# Side-chain swaps in a nanobody against a Chryseobacterium STAS/SEC14 domain protein

The starting design is a 115-residue nanobody that sits across a helix, two strand residues and nearby loops of its target, a STAS/SEC14 domain-containing protein from Chryseobacterium.

Target sequence: MITILNDAPENVAAFNATGEINREDFDNLVIPHVRNKVEKFDELNYLLYLDTDFTNTDVKSWLKSSLSEINNISHYNRAAIVSNDNEIQKFTDIPGFSNFKFFPKDNVYNALYWCNNGNEPEYKE

Starting nanobody: QLQLVESGGGLVQAGGSMRLSCAASRNSGSILIGWHRQAPGKQRELVAKIFDVFIHYADSVKGRFTISRDNTKNTVYLQMNSLKVEDTAVYYCAAFTFDSPGPYWGQGTQVTVSS

Predicted structure:
Amino acid sequence: MITILNDAPENVAAFNATGEINREDFDNLVIPHVRNKVEKFDELNYLLYLDTDFTNTDVKSWLKSSLSEINNISHYNRAAIVSNDNEIQKFTDIPGFSNFKFFPKDNVYNALYWCNNGNEPEYKE
Amino acid sequence: QLQLVESGGGLVQAGGSMRLSCAASRNSGSILIGWHRQAPGKQRELVAKIFDVFIHYADSVKGRFTISRDNTKNTVYLQMNSLKVEDTAVYYCAAFTFDSPGPYWGQGTQVTVSS
Repeated sequence: MITILNDAPENVAAFNATGEINREDFDNLVIPHVRNKVEKFDELNYLLYLDTDFTNTDVKSWLKSSLSEINNISHYNRAAIVSNDNEIQKFTDIPGFSNFKFFPKDNVYNALYWCNNGNEPEYKE
Repeated sequence: QLQLVESGGGLVQAGGSMRLSCAASRNSGSILIGWHRQAPGKQRELVAKIFDVFIHYADSVKGRFTISRDNTKNTVYLQMNSLKVEDTAVYYCAAFTFDSPGPYWGQGTQVTVSS
């Protein structure tokens, strides 16, 4: 299930992914929200918080496909993946994507701050 | 400027309960809010924090303390149950925003747990 992080900065399209990820949530919630942010701000800052137990290559394929579809709407300015999953943190080969960062789950504020501002805050949470 | 006002501290017997409040001068929904505490002779430590759906507790308070938020009042609460003498401290509310390097601190509220 994918839900919007409503408390994220206005210029960040931010989502929480929990449990099973389905195409309906992506098509009906993620894509429209991303389109609205690009329309309002004329740029795309994207954040995905992964609160799910991904144990196979399906996650890696899903991340590549979803980021490709989002990038077709607008080239993202900054993109962040927030996860404590070691396999996701090792996932560094996303062809055609620059300005992309991974953050641990206890750093979700730093990830959102970076998406919003382009720098990380001095203060560690 | 963001302003934080703590309330609800005081004296309580061990095993008792107390609720702290942190009122923010603007919408707390776009702000990471944390409770910290400082006991005499100790360093300030994180107790609990809340941002959107994400909640974190220090190991020492898990199962006894509950952080919650009421966006209609721009207020974050710390419900403290099964209080111990070791919970005696000044409790501080801290806020982190996205438009400033922060943090913003409240003035603190004393919590004293008597045996």

Numbering is sequential along each chain and follows no antibody scheme. All structures and binding effects are computed, not measured, and may be mistaken.

In CDR2, F51 lies against target D7 and L112, D52 hydrogen-bonds to the backbone of target N6 and D7, and F54 covers target L5, N16, Y49 and V108. Binder K49 and R69 form salt bridges with target E125 and D7, respectively. L32 of CDR1 joins F96, T97 and F98 of CDR3 around Y109 on the target helix.

## 1. S100Y

Basically, S100Y leaves predicted binding where it is. Serine and tyrosine at this CDR3 position both only graze target Y109 and Y113, so the added ring finds no real packing. The starting sequence remains the working design.

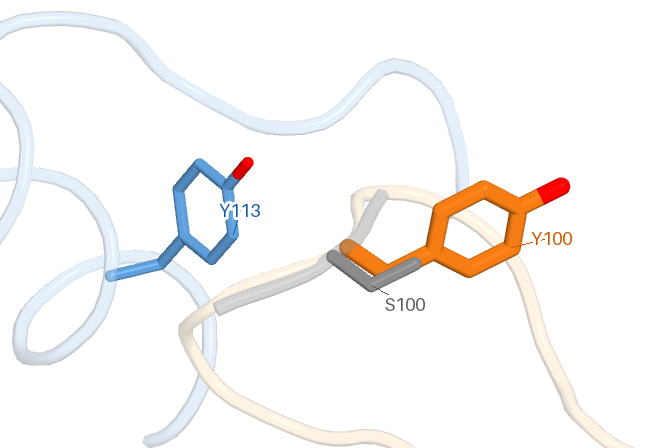
S100Y beside target Y113, with the old side chain gray, the new one orange and the target blue, as in the other close-ups. In every panel, a dashed line is a polar contact in that particular model; the text follows the consensus of the predictions, so the two can differ.

## 2. G29R+F51Y

Carrying G29R+F51Y, the modelled complex appears far less stable than that of the working design. Binder R29, like the glycine, only brushes target D7. Y51 keeps the ring's contacts with target D7 and L112 and hydrogen-bonds to the backbone of D7 and A8, while binder L32 gains contact with target E125.

However, binder D52 loses its bonds to the target backbone and its packing against L5. The new hydroxyl may compete with D52 for the same loop, though neither swap is tested alone. Both are dropped.

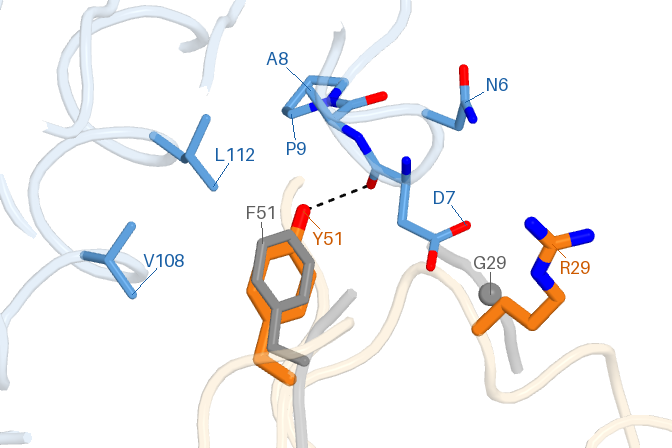
G29R+F51Y with target N6, D7, A8, P9, V108 and L112.

## 3. G29N+S30G

For G29N+S30G, the predicted binding verdict is neutral. Both CDR1 positions stay at the fringe of target D7. Binder D52 loses contact with target L5 and its bond to the N6 backbone but keeps the bond to D7, which may be the more important one. The working design is unchanged.

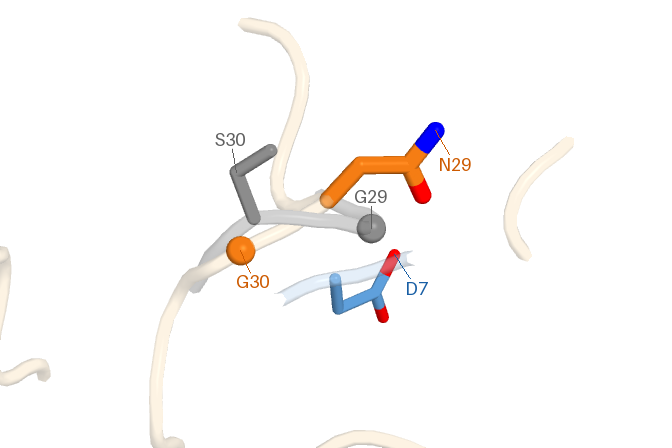
G29N+S30G beside target D7.

## 4. L32Q+F96P

When L32Q+F96P is introduced, the complex is predicted to be weaker. Binder Q32 still rests on target Y109, and P96 on target Y109 and Y123, so the contacts do not explain the loss. Proline restricts the backbone and removes an amide hydrogen, which could disturb the base of CDR3. The pair is not kept.

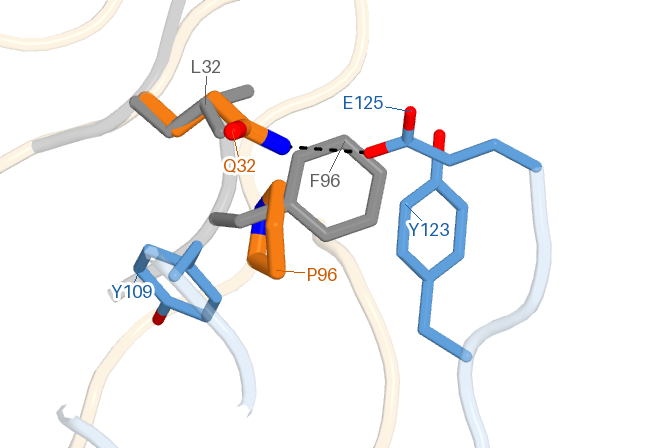
L32Q+F96P with target Y109, Y123 and E125.

## 5. F96N

In essence, F96N moves computed binding neither up nor down. The small, polar asparagine meets target Y109 and Y123 as the phenylalanine does, suggesting that these tyrosines do not require an aromatic partner here. The working design retains F96.

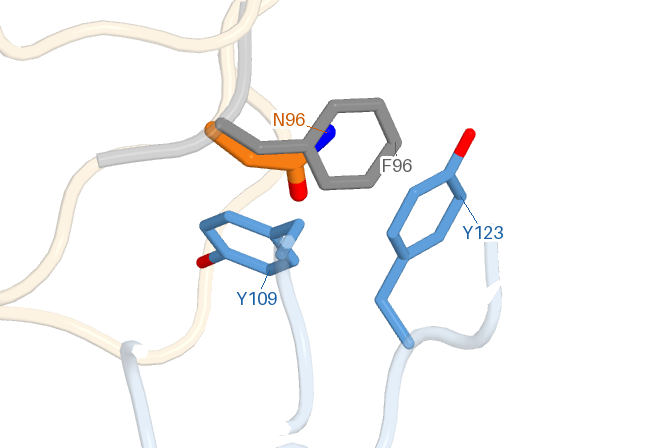
F96N with target Y109 and Y123.

## 6. L32T+K49S

With L32T+K49S, the modelled complex looks much less stable. Binder T32 stays against target Y109 and adds a hydrogen bond to the D7 backbone. Binder S49 touches target Y109 but cannot reproduce the lysine's salt bridge with E125.

The nanobody also shifts. Its L46 now reaches target Y123 and its F51 reaches A8, but D52 trades its bonds to the target backbone for one from its own backbone to D7, and T97 loses its bond to target Y109. Removing the charge pair may release an anchor, although the two swaps cannot be separated. Neither is carried forward.

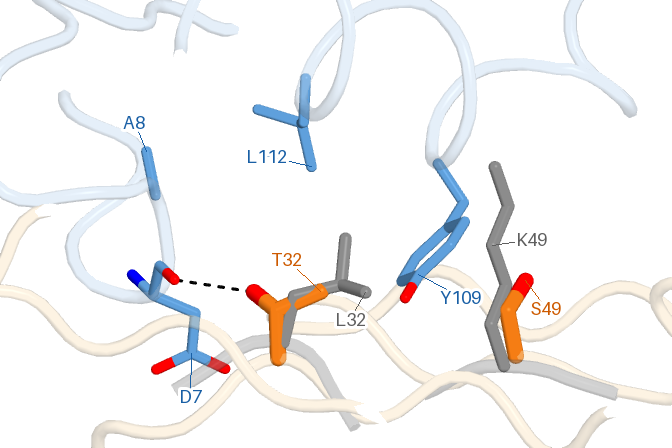
L32T+K49S with target D7, A8, Y109 and L112, the old binder laid onto the new pose.

## 7. F54K

Looking at F54K, the computed verdict on binding is unfavorable. The lysine stays against target N16 and Y49, hydrogen-bonds to N16 and forms a salt bridge with target D51, but gives up L5 and V108. Elsewhere, binder F51 gains target A8 and binder F98 loses target Y113. The new polar bonds probably fail to repay the lost nonpolar contact and the cost of partly desolvating a charge. The swap is discarded.

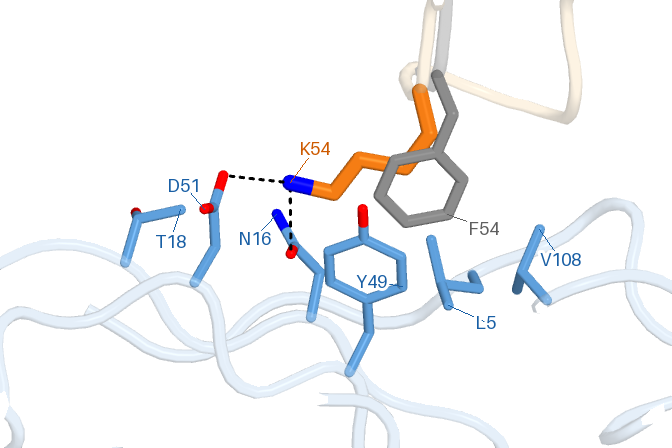
F54K among target L5, N16, T18, Y49, D51 and V108.

## 8. K49E+F51H

Once K49E+F51H is introduced, the predicted complex is far weaker. The nanobody cannot be placed reliably, so only the old contacts offer clues. Glutamate would face the like charge of target E125, and histidine would bring a more polar ring to target L112. Either could be responsible, and the working design keeps K49 and F51.

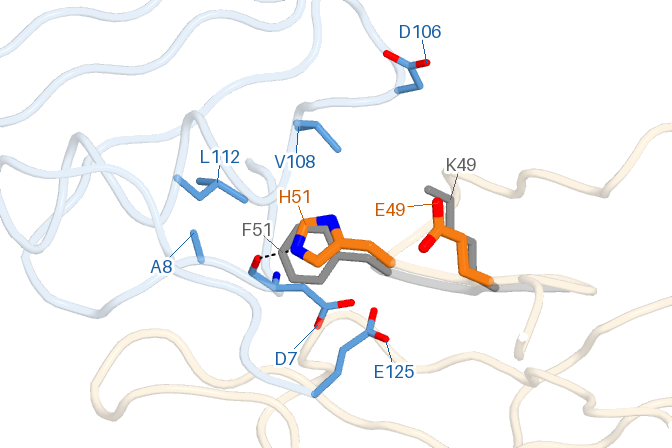
K49E+F51H with target D7, A8, D106, V108, L112 and E125.

## 9. G29R+F54L

Basically, G29R+F54L pushes predicted binding upward. Binder R29 forms a salt bridge with target D7, which the glycine hardly reaches. L54 keeps the contacts with target L5, N16 and Y49 while letting go of V108. In addition, binder S30 bonds to the target D7 backbone, K49 meets target D106, and F51 meets target A8.

A smaller hydrophobic side chain at position 54 may let the neighboring loops settle closer, but this variant alone cannot divide the credit. The pair enters the working design.

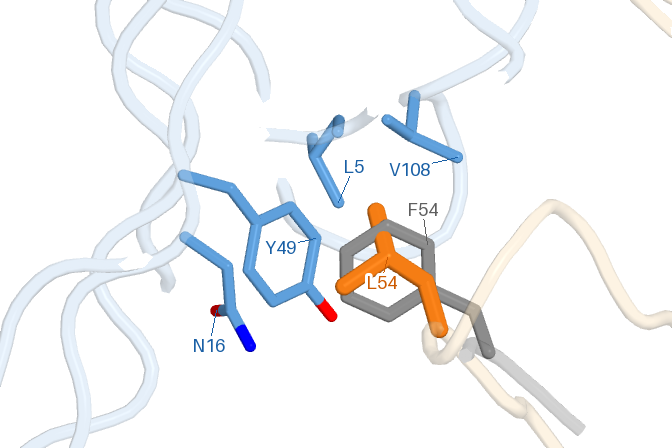
F54L with target L5, N16, Y49 and V108.

## 10. F96V+F98H

Carrying F96V+F98H, the computed complex appears far less stable than that of the new working design. Binder V96 holds target Y109 and Y123 but loses E125. Binder H98 keeps target P9 and its backbone bonds to N116 and N117, yet no longer lies against Y109, L112 or Y113.

Since position 96 tolerates asparagine in variant 5, the likelier cause is the loss of hydrophobic cover over the helix at position 98. Both swaps are dropped.

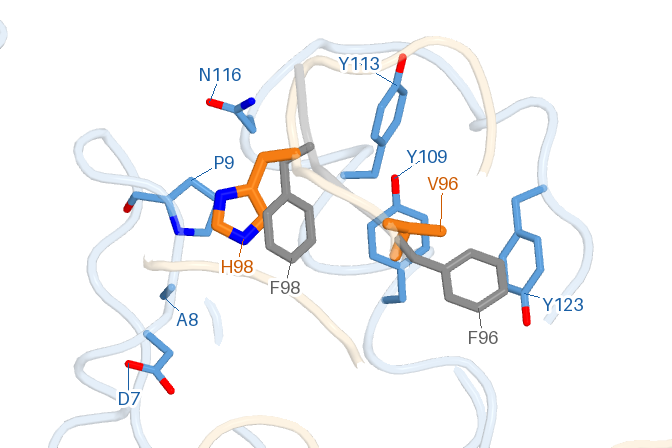
F96V+F98H with target residues including P9, Y109, Y113, N116 and Y123.

## 11. V53I

For V53I, the modelled effect on binding is neutral. The extra methyl group in CDR2 turns a glancing approach to target L5 and N16 into packing, but the added contact brings no evident benefit. V53 stays.

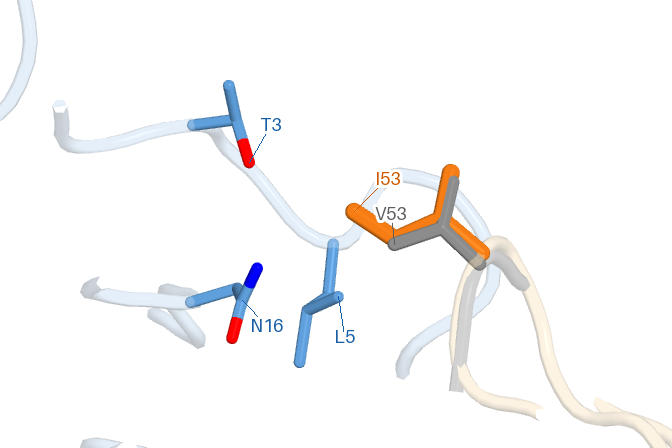
V53I with target T3, L5 and N16.

## 12. S30G+L32Q

When S30G+L32Q is introduced, predicted binding is essentially no different. Binder G30 loses the serine's hydrogen bonds with the target D7 backbone. Binder Q32 remains on target Y109 and adds a hydrogen bond to E125, while binder L54 picks up target V108.

The gains and losses may cancel, or each may be small. The tolerance of glutamine here also points toward proline as the liability in variant 4. The pair is not adopted.

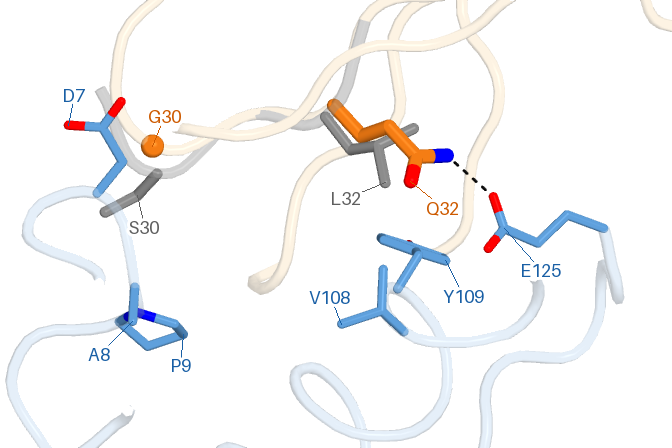
S30G+L32Q with target D7, A8, P9, V108, Y109 and E125.

## 13. R29S

In effect, R29S leaves expected binding about level. Serine gives up the salt bridge and only skims target D7. That bridge therefore seems to add little, perhaps because binder R69 already pairs with the same aspartate. By inference, F54L is the likelier source of the gain in variant 9. The working design keeps R29.

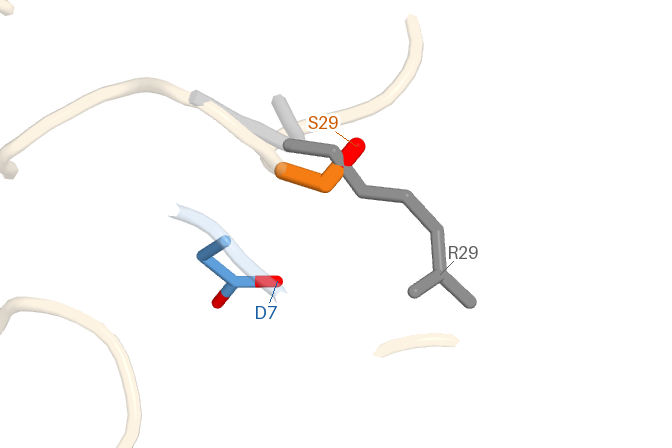
R29S beside target D7.

## 14. F51R

With F51R, the complex is predicted to be far less stable. Phenylalanine fits against target D7, A8 and L112, whereas the arginine variant has no dependable placement from which to read contacts. Although target D7 offers an opposite charge, this site seems to need a nonpolar ring, consistent with the variants containing tyrosine or histidine here. F51 is retained.

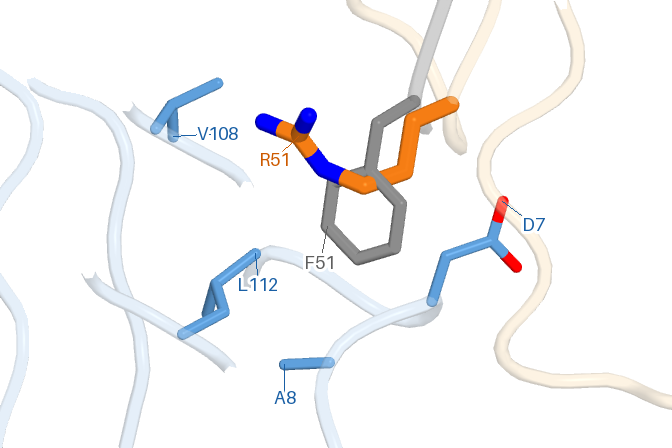
F51R with target D7, A8, V108 and L112.

## 15. L54M

Looking at L54M, the predicted binding verdict is unfavorable. Methionine keeps target L5 and Y49 and reaches V108, but loses N16. Hydrophobicity alone appears insufficient: branched leucine may fit this patch better, and the more flexible methionine may cost more to hold in place. L54 stays.

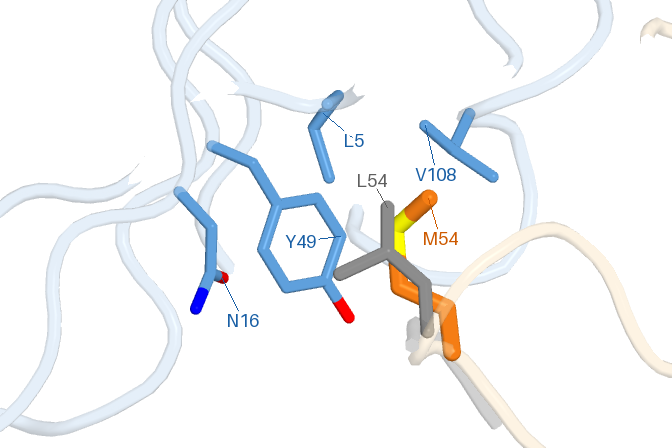
L54M with target L5, N16, Y49 and V108.

## 16. S100A

When S100A is introduced, the modelled complex is about as tight as before. Alanine, like serine, makes only marginal contact with target Y109 and Y113. Together with S100Y, this suggests a rim position where side-chain identity matters little. The working design keeps S100.

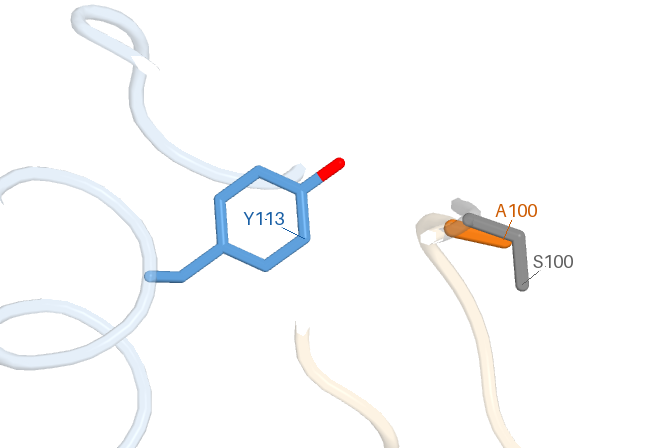
S100A beside target Y113.

## 17. S28L

Basically, S28L pushes computed binding upward. The serine has no lasting contact with the target, and the leucine only grazes target D7, but neighboring binder R29 gains a hydrogen bond to the target N6 backbone. The benefit may therefore be indirect, through a change in how CDR1 lies. S28L joins the working design.

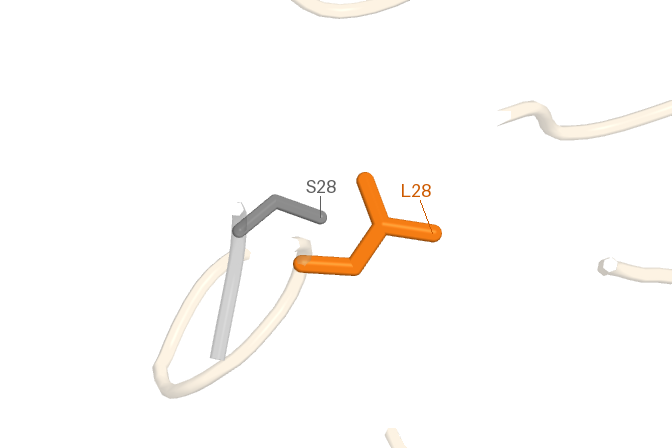
S28L, with no target residue near enough to be drawn.

## The resulting design and the target's preferences

The best design overall carries S28L+G29R+F54L. It is predicted to bind far better than the starting nanobody, and its interface is modelled with confidence.

Final nanobody: QLQLVESGGGLVQAGGSMRLSCAASRNLRSILIGWHRQAPGKQRELVAKIFDVLIHYADSVKGRFTISRDNTKNTVYLQMNSLKVEDTAVYYCAAFTFDSPGPYWGQGTQVTVSS

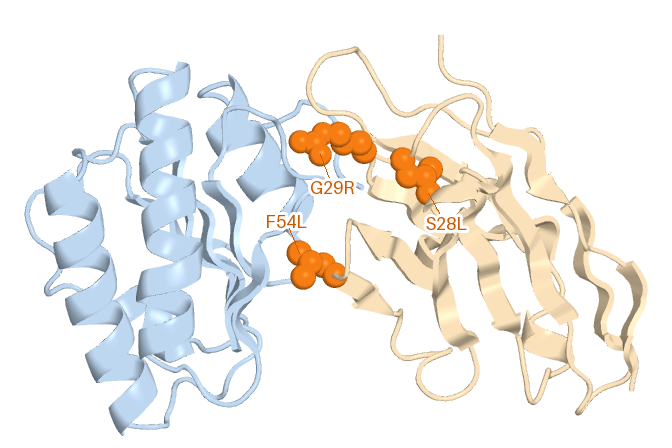
The whole final complex, with the target pale blue, the binder pale orange and side chains that differ from the start as orange spheres.

The predictions favor a hydrophobic center: phenylalanine at binder position 51 against target D7, A8 and L112, leucine at 54 on target L5, N16 and Y49, and probably phenylalanine at 98 across target P9, Y109, L112 and Y113. Around it, they favor lysine at binder position 49 facing target E125, although positions 49 and 98 are tested only in paired swaps. Binder R29, S30 and D52 hydrogen-bond to the target backbone at N6 and D7, and leucine at binder position 28 appears to help CDR1 engage that loop.

Binder positions 29, 30, 53 and 100 tolerate change, as does 96 when given asparagine. The predictions argue against polar or charged replacements for F51, lysine or methionine at 54 and, less certainly, loss of K49, histidine at 98 and proline at 96. They favor preserving a close nonpolar fit over trading it for an extra hydrogen bond or salt bridge.